# Antibody substitutions against a Lentisphaerota HTH cro/C1-type domain-containing protein

The target is an HTH cro/C1-type domain-containing protein from Lentisphaerota.

Target sequence: MSDNINIYMPAEVSRILADRARKLRLQYRMRQVTLSEKSGVPAISIRRFESTGMISLSSLLKIAGALNCLDKFLELFPPHEAGTMAELERVEGKKSRQRGTL

Starting antibody Fv, numbered sequentially along each chain (heavy H:, light L:; target residues unprefixed): VH: QVQLVQSGAEVKKPGASVKVSCRASGYNFTDYDISWVRQAPGQGLEWMGWIDPEQGIADYSQKLQGRVTMTTDTSTNTVYMELRTLQSDDTAVYYCARDDYDPKNPDDYNGMDVWGQGTTVTVSS VL: DVVMTQSPLSLPVTLGQPASISCRSSQSLLLGNENNYLNWFQQGPGQSPRRLIYKASNRDSGVPDRFSGSGSGTDFTLKISRVEAEDVGVYYCMQYYDYPLTFGGGTKVEIK

Predicted complex (target, then binder):
Amino acid sequence: MSDNINIYMPAEVSRILADRARKLRLQYRMRQVTLSEKSGVPAISIRRFESTGMISLSSLLKIAGALNCLDKFLELFPPHEAGTMAELERVEGKKSRQRGTL
Amino acid sequence: QVQLVQSGAEVKKPGASVKVSCRASGYNFTDYDISWVRQAPGQGLEWMGWIDPEQGIADYSQKLQGRVTMTTDTSTNTVYMELRTLQSDDTAVYYCARDDYDPKNPDDYNGMDVWGQGTTVTVSS
Amino acid sequence: DVVMTQSPLSLPVTLGQPASISCRSSQSLLLGNENNYLNWFQQGPGQSPRRLIYKASNRDSGVPDRFSGSGSGTDFTLKISRVEAEDVGVYYCMQYYDYPLTFGGGTKVEIK
Repeated sequence: MSDNINIYMPAEVSRILADRARKLRLQYRMRQVTLSEKSGVPAISIRRFESTGMISLSSLLKIAGALNCLDKFLELFPPHEAGTMAELERVEGKKSRQRGTL
Repeated sequence: QVQLVQSGAEVKKPGASVKVSCRASGYNFTDYDISWVRQAPGQGLEWMGWIDPEQGIADYSQKLQGRVTMTTDTSTNTVYMELRTLQSDDTAVYYCARDDYDPKNPDDYNGMDVWGQGTTVTVSS
Repeated sequence: DVVMTQSPLSLPVTLGQPASISCRSSQSLLLGNENNYLNWFQQGPGQSPRRLIYKASNRDSGVPDRFSGSGSGTDFTLKISRVEAEDVGVYYCMQYYDYPLTFGGGTKVEIK
């Protein structure tokens, strides 16, 4: 595996997401007020987000929904399923079947 | 107590620049945007733009784009508005105002809850 | 730009009587059938503007309850139920639905 580590600060990620959101809105040929009407996020707030990267999670998710990429957020913090049935069977000193047998 | 205190009156010639200061106190300076609004003699109010003091990022009305610059100094809790290439129709009282928001919805701005005292800028030949 | 039209331009009133100020926008200020992005400001003689009402109908803290805002969409009203001497000044509506932010031309309230 390459040892190319990109270390982003949270503010940098916020600005990257804002730039990507702006570009996607423009690809859909939406004005900021149009995205506002589709998302329920005020147009001034969308403009501030696109400029600064600052936005609440709730509003960001509303924008993502209006841009048809809300499902991408479900890829963050994926559930970690330890103790699958196969893993529990391999361990053999199995103590509980409740977590890994799903 | 939330308070915005602006710099004093200025007299300028056409073609010059003016830089107006707005010092905030009584709240966490970087938590709120500052808008700038001007009022020509005997006329109404005109929004000029706003600045995010945390990031130093500003957004300007298209009418003033290219002539106005807003900056911050977080060590003194101060916002600056500089207007360049002054003309006689830039004669106005210039106000800074804090943009508040709904605490339950921090992206839902209510806008301009506290105003500075105003700075008179006169542009005359 | 969203054009904000106020009427009347001048409003002489008798102390203790009601006053009503109209503000009309060139487009709807209602988002999501929930909030109208309109504020009302009061500017006394020689003073800075003071916000009275935000989101069309929400009175700011410290604003007397004789002030009320109403309306939705494109038509908005500021009412003063009983005008007092301290209410003299110019009243402005402002929209913040779409940028640039725009103000009405003002309504001057005077005691006659």

All structures and binding effects described here, however plausible, are predictions rather than measurements.

## 1. Mutant at L:Tyr99

If L:tyrosine 99 to lysine is tested, it should come out far behind the running best, here the starting design. The tyrosine, in CDR-L3, lies against Arg47. Lysine yields no reliable pose, perhaps because it brings a positive charge up to the arginine.

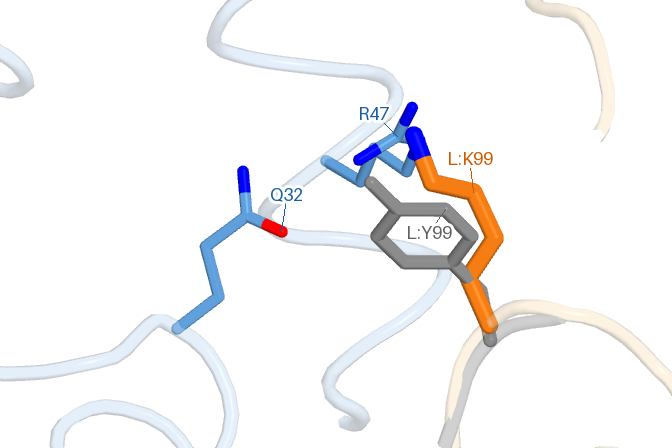
L:tyrosine 99 to lysine, overlaid on the earlier pose near Gln32 and Arg47, with the old side chain gray, the new one orange and target residues blue. Throughout, dashed lines are the polar contacts of just the one model drawn; the text follows the consensus of the predictions, so the two can differ.

## 2. Mutant at L:Asp98

Against the target, the L:aspartate 98 to tryptophan form is predicted to perform worse than the running best. The aspartate rests on Val33. Although tryptophan might seem a better partner for valine, the complex becomes uncertain, possibly because the ring is too bulky.

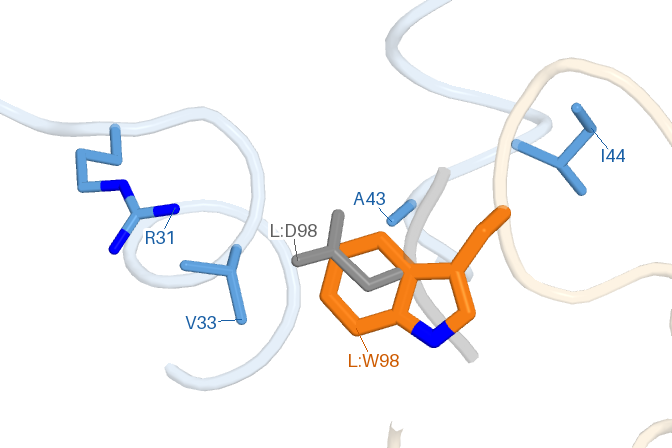
L:aspartate 98 to tryptophan, with Arg31, Val33, Ala43 and Ile44.

## 3. Mutant at H:Ile57

The H:isoleucine 57 to serine variant, set against the running best, is predicted to be a roughly equivalent binder. In CDR-H2, isoleucine covers Ser51 and Thr52, whereas serine only grazes Ser51. H:Asp107 also loses some contacts, so the tolerance is not readily explained. Isoleucine is retained.

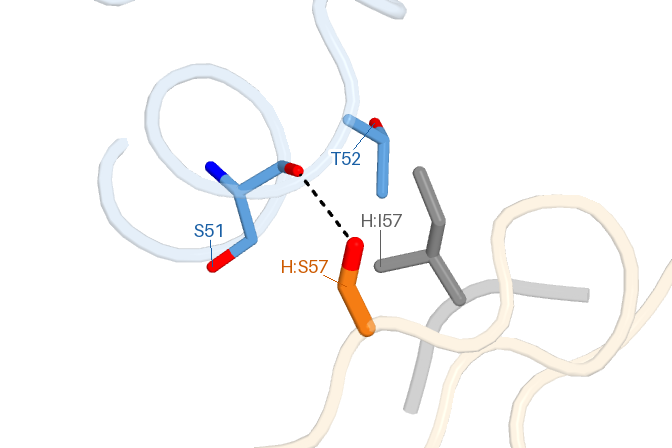
H:isoleucine 57 to serine, with Ser51 and Thr52.

## 4. Mutant at L:Tyr99

Carrying L:tyrosine 99 to alanine, the binder is predicted to be stronger than the running best. Alanine still meets Arg47, suggesting that a small neutral group suffices. Packing is lost between H:Tyr109 and Arg48, L:Leu31 and Gly40, and L:Tyr97 and Val33, so the contacts do not explain the gain. The mutant becomes the running best.

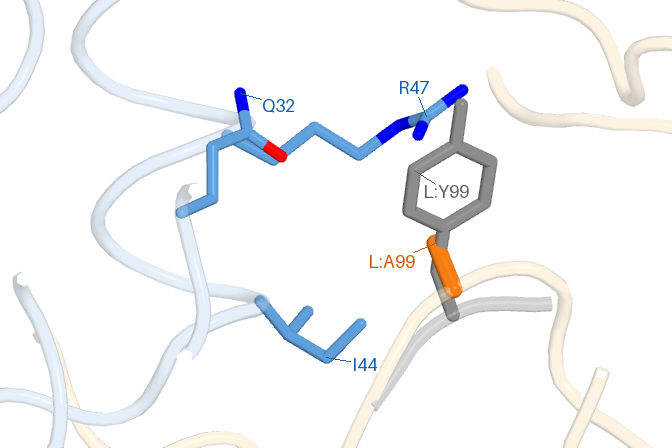
L:tyrosine 99 to alanine, with Gln32, Ile44 and Arg47.

## 5. Mutant at H:Asp107, H:Tyr109 and L:Tyr97

Together, H:aspartate 107 to tyrosine, H:tyrosine 109 to valine and L:tyrosine 97 to glutamate amount to a large predicted downgrade to binding. In the running best, H:Asp107 hydrogen-bonds to Ser45, Ser56 and Ser59, H:Tyr109 contacts Ile44, and L:Tyr97 hydrogen-bonds to Glu37. The mutant has no dependable pose, and no one substitution can be blamed.

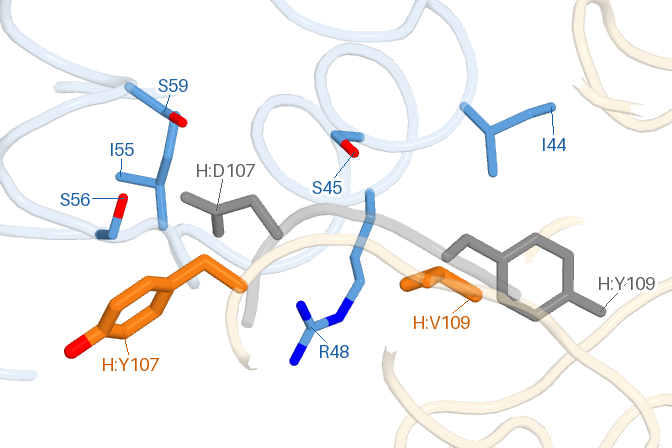
H:aspartate 107 to tyrosine and H:tyrosine 109 to valine, overlaid on the earlier pose near Ile44, Ser45, Arg48, Ser56 and Ser59.

## 6. Mutant at H:Asp107

If H:aspartate 107 to arginine is tested, it should fall far behind the running best. This CDR-H3 aspartate packs against Ile55, bonds through its backbone to Ser45, and accepts hydrogen bonds from Ser59 and from the side chain and backbone of Ser56. Arginine cannot be placed reliably, which suggests that the site needs a compact acceptor.

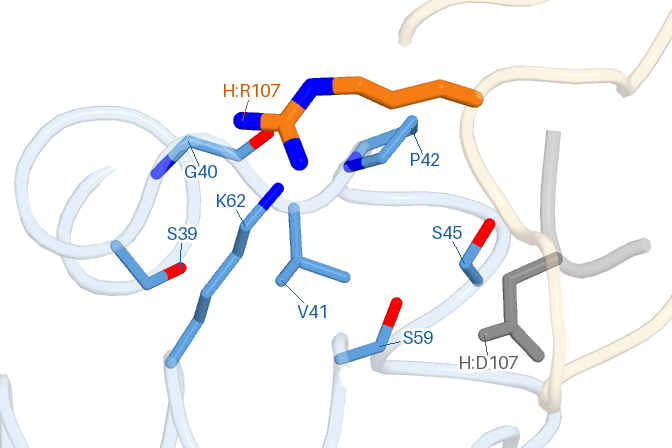
H:aspartate 107 to arginine, overlaid on the earlier pose near Pro42, Ser45, Ser59 and Lys62.

## 7. Mutant at L:Tyr97

The L:tyrosine 97 to aspartate form is predicted to perform far worse than the running best. Tyrosine donates a hydrogen bond to Glu37. Aspartate leaves the pose unresolved, probably because it lacks the ring's reach and the donor hydroxyl; repulsion from Glu37 may add to this.

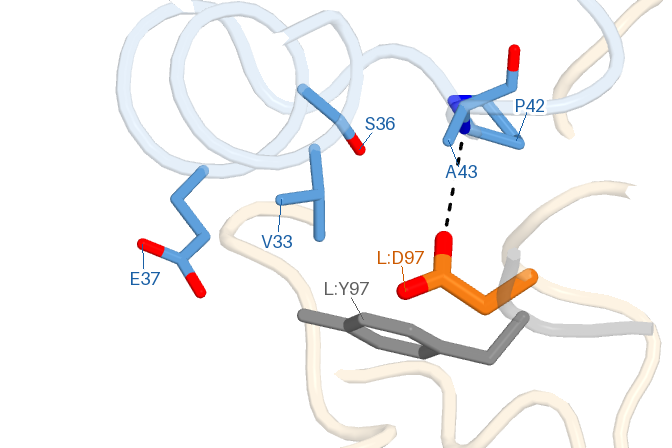
L:tyrosine 97 to aspartate, with Val33, Ser36, Glu37, Pro42 and Ala43.

## 8. Mutant at H:Asp52, L:Tyr97 and L:Asp98

The variant combining H:aspartate 52 to glutamate, L:tyrosine 97 to glutamate and L:aspartate 98 to threonine is a much weaker predicted binder than the running best. Beforehand, H:Asp52 touches Thr52, L:Tyr97 bonds to Glu37, and L:Asp98 forms a salt bridge with Arg31 while contacting Val33. No credible complex emerges. Losing L:Tyr97 might suffice, but its effect is not isolated here.

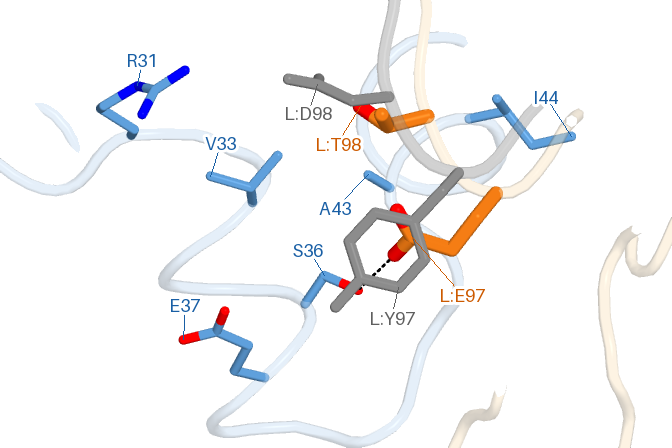
L:tyrosine 97 to glutamate and L:aspartate 98 to threonine, with Arg31, Val33, Glu37 and Ile44.

## 9. Mutant at H:Asp108

Carrying H:aspartate 108 to methionine, the binder is probably far weaker than the running best. The aspartate only brushes Pro42 and Ser45, yet methionine gives no trustworthy pose. Such light contact does not explain the loss; the aspartate may help shape CDR-H3.

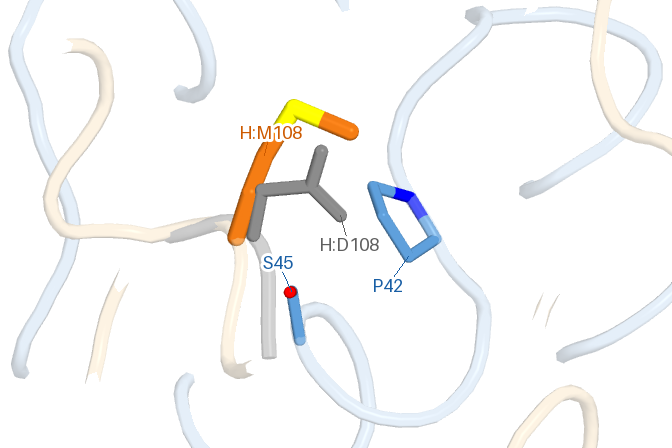
H:aspartate 108 to methionine, with Pro42 and Ser45.

## 10. Mutant at L:Tyr37

L:tyrosine 37 to glutamine is a large predicted downgrade to binding. This CDR-L1 tyrosine lies against Pro42, and aromatic rings pair well with proline. Flexible, polar glutamine presumably offers no equivalent surface, and its binding mode is uncertain.

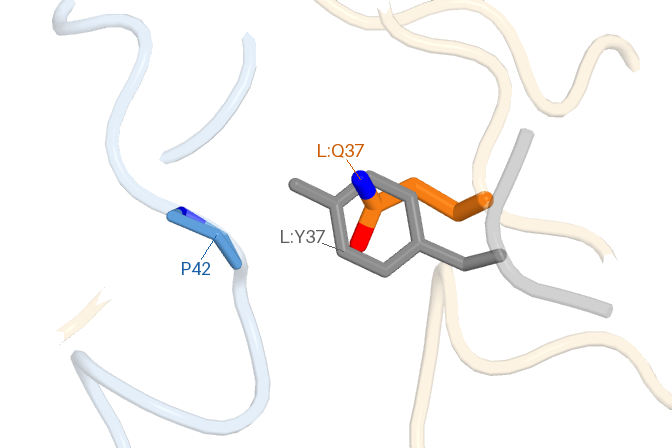
L:tyrosine 37 to glutamine, with Pro42.

## 11. Mutant at H:Glu54, H:Asp59 and H:Pro106

If H:glutamate 54 to valine, H:aspartate 59 to serine and H:proline 106 to tyrosine are tested together, they should come out far behind the running best. H:Glu54 skims Met54, H:Asp59 forms a salt bridge with Arg47, and H:Pro106 has no persistent contact. The mutant cannot be positioned with confidence. Removing the salt bridge is a plausible cause, though replacing the proline could also disturb CDR-H3.

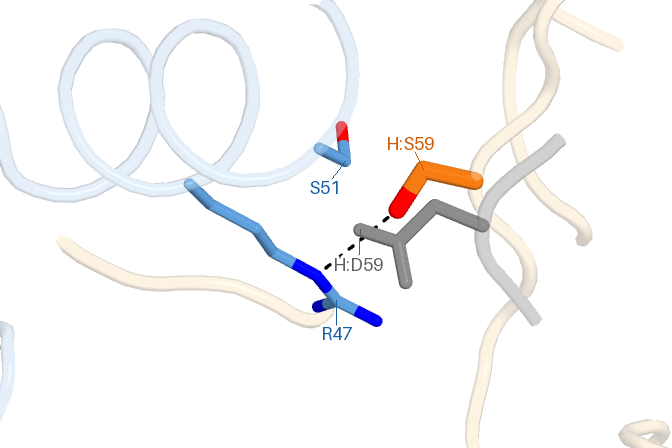
H:aspartate 59 to serine, with Arg47 and Ser51.

## 12. Mutant at L:Leu31

The L:leucine 31 to isoleucine form is expected to perform far worse than the running best. Leucine, in CDR-L1, fits against Glu37 and Pro42. Its isomer is similarly hydrophobic but yields no reliable pose, suggesting that exact shape matters here.

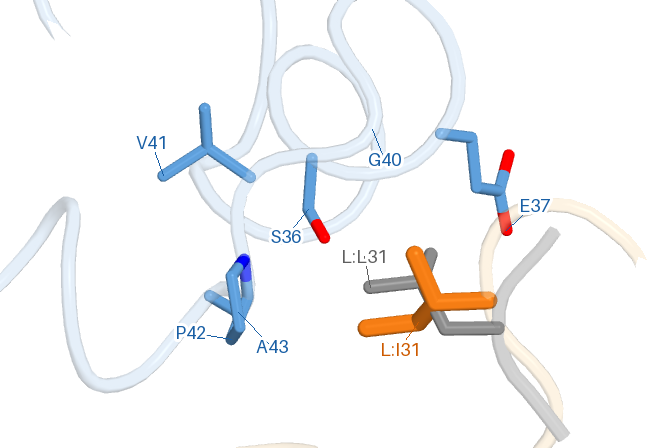
L:leucine 31 to isoleucine, with Glu37, Gly40, Val41 and Pro42.

## 13. Mutant at L:Tyr97

The L:tyrosine 97 to asparagine variant, set against the running best, is a far weaker predicted binder. Asparagine is neutral and could in principle replace the hydrogen bond to Glu37, yet the pose is again unresolved. Charge alone therefore seems insufficient to explain the aspartate result; tyrosine's length and ring probably matter.

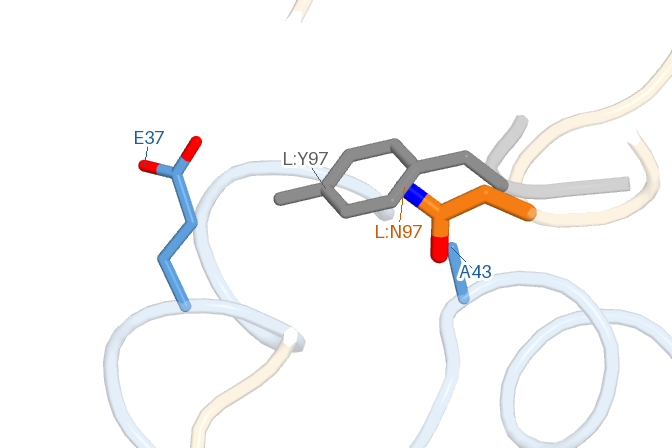
L:tyrosine 97 to asparagine, with Glu37 and Ala43.

## 14. Mutant at L:Leu31

Carrying L:leucine 31 to glutamate, the binder is probably much weaker than the running best. Leucine's fit against Glu37 and Pro42 gives way to an uncertain complex. As with isoleucine, altered shape may be responsible, here perhaps compounded by a negative charge near Glu37.

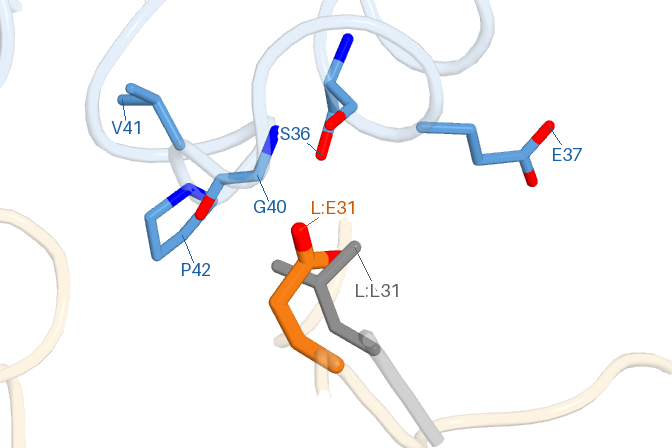
L:leucine 31 to glutamate, overlaid on the earlier pose near Glu37, Gly40, Val41 and Pro42.

## 15. Mutant at H:Asp52

H:aspartate 52 to tyrosine is a large predicted upgrade to binding. The CDR-H2 aspartate reaches only Thr52, while tyrosine spans Arg48, Ser51 and Thr52. L:Tyr97 also regains Val33. The broad ring on this helical surface apparently outweighs the loss of H:Gln55's hydrogen bonds to Arg15 and the Thr52 backbone. The mutant becomes the running best.

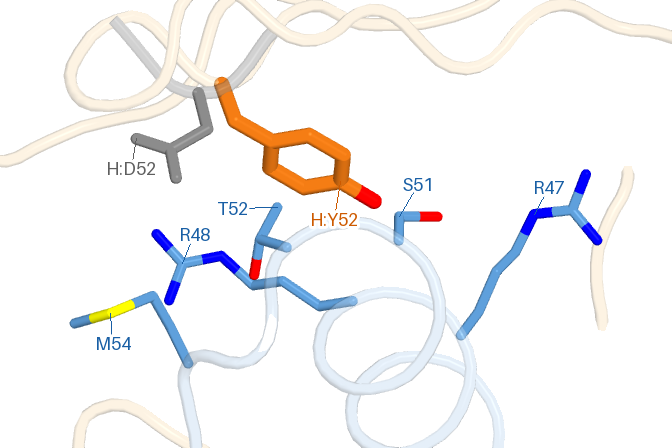
H:aspartate 52 to tyrosine, with Arg47, Arg48, Ser51, Thr52 and Met54.

## 16. Mutant at H:Tyr52

If H:tyrosine 52 to leucine is tested, it should land far behind the running best. Leucine keeps Arg48 and Thr52 but misses Ser51. H:Asp33 and H:Trp50 gain packing on Arg48, while H:Asp107 loses its bond to the Ser56 backbone. Hydrophobicity alone seems inadequate, pointing to the reach or flat face of tyrosine.

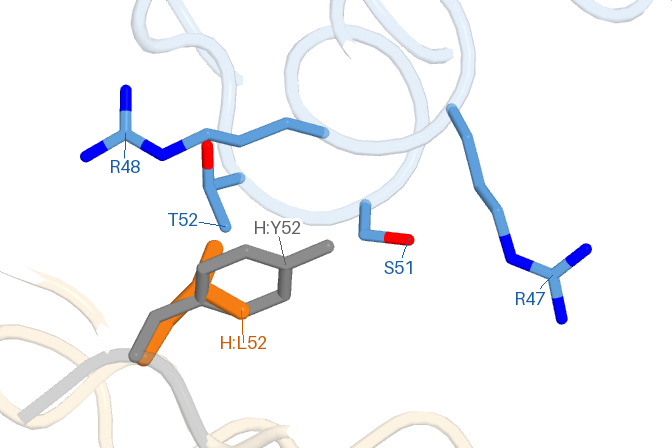
H:tyrosine 52 to leucine, with Arg47, Arg48, Ser51 and Thr52.

## 17. Mutant at H:Pro53, H:Asp100 and H:Tyr101

With H:proline 53 to alanine, H:aspartate 100 to glutamate and H:tyrosine 101 to tryptophan, the binder is predicted to perform better than the running best. Neither H:53 nor H:100 makes lasting target contact before or after. At H:101, in CDR-H3, tyrosine scarcely reaches Arg48, whereas the larger tryptophan covers Ile44, Ser45 and Arg48. Arg48 trades its salt bridge with H:Asp33 for one with H:Asp107 and gains a hydrogen bond to the H:Pro106 backbone. The added packing may help, but the substitutions cannot be credited separately. All three are carried forward.

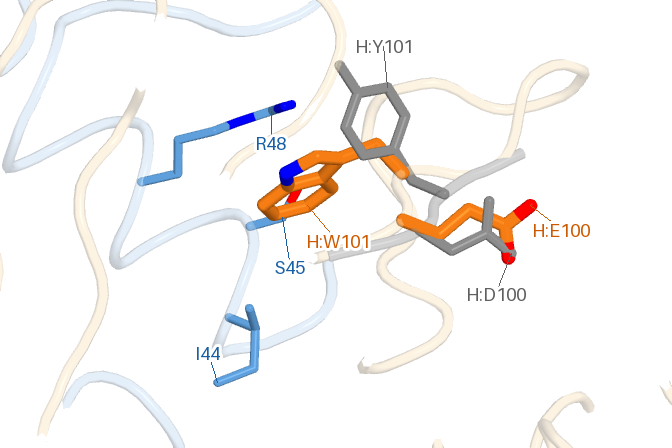
H:tyrosine 101 to tryptophan and H:aspartate 100 to glutamate, with Ile44, Ser45 and Arg48.

## 18. Mutant at H:Gln55, H:Trp101 and L:Leu31

The variant combining H:glutamine 55 to phenylalanine, H:tryptophan 101 to phenylalanine and L:leucine 31 to tyrosine is a far weaker predicted binder than the running best. H:Phe55 extends from Thr52 to Arg15 and Met54. L:Tyr31 leaves Glu37, packs along Gly40 to Pro42, and hydrogen-bonds to the backbones of Ser36, Gly40 and Val41. However, H:Phe101 keeps only Arg48, which returns to H:Asp33 from H:Pro106 and H:Asp107, and L:Tyr97 loses its bond to Glu37. These losses seem to outweigh the gains, although their individual causes are unresolved.

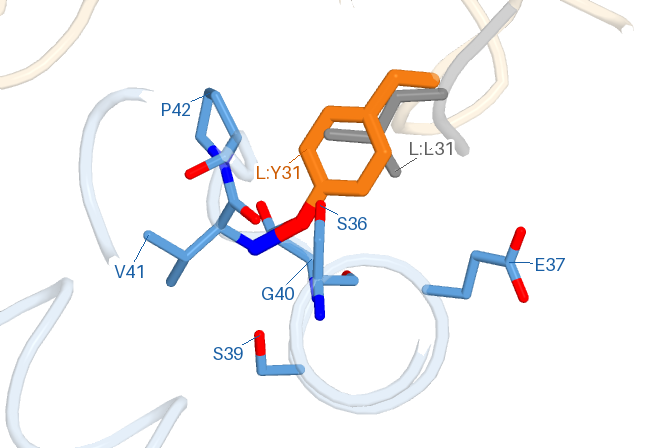
L:leucine 31 to tyrosine, with Ser36, Glu37, Gly40, Val41 and Pro42.

## What the predictions favor

The best design is mutant 17, carrying H:Tyr52, H:Ala53, H:Glu100, H:Trp101 and L:Ala99. Its interface is modelled with confidence, and its predicted binding far exceeds that of the starting design.

Its sequence is: VH: QVQLVQSGAEVKKPGASVKVSCRASGYNFTDYDISWVRQAPGQGLEWMGWIYAEQGIADYSQKLQGRVTMTTDTSTNTVYMELRTLQSDDTAVYYCARDEWDPKNPDDYNGMDVWGQGTTVTVSS VL: DVVMTQSPLSLPVTLGQPASISCRSSQSLLLGNENNYLNWFQQGPGQSPRRLIYKASNRDSGVPDRFSGSGSGTDFTLKISRVEAEDVGVYYCMQYYDAPLTFGGGTKVEIK

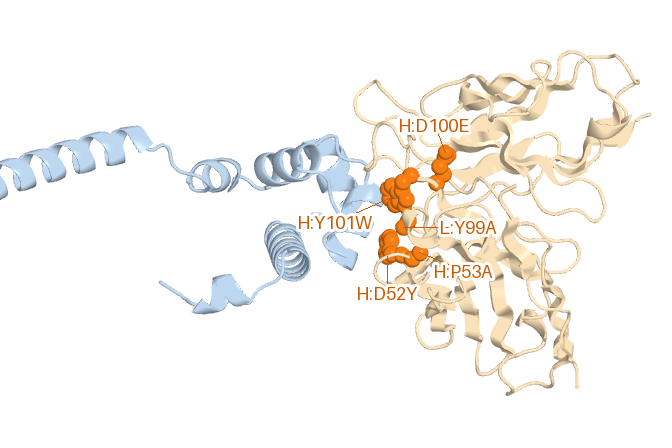
The final complex, with the target pale blue, the binder pale orange and side chains that differ from the start as orange spheres.

The predictions favor broad aromatic side chains over the target helix containing Ile44 and Arg48: tyrosine at H:52 and, with less direct evidence, tryptophan at H:101. They favor a compact acid at H:107 for Ser56, Ser59 and Arg48, and probably another at H:59 for Arg47. On the light chain, they favor tyrosine at L:97 to reach Glu37, tyrosine at L:37 and leucine at L:31 against Pro42, and a small neutral residue at L:99.

They disfavor positive charge at L:99 or H:107, bulk at L:98, short polar replacements for L:Tyr97 and leucine at H:52. H:Ile57 tolerates serine, but light contact does not guarantee tolerance, as H:Asp108 shows. New contacts are best sought where they leave the bonds to Glu37, Arg48 and the serines intact.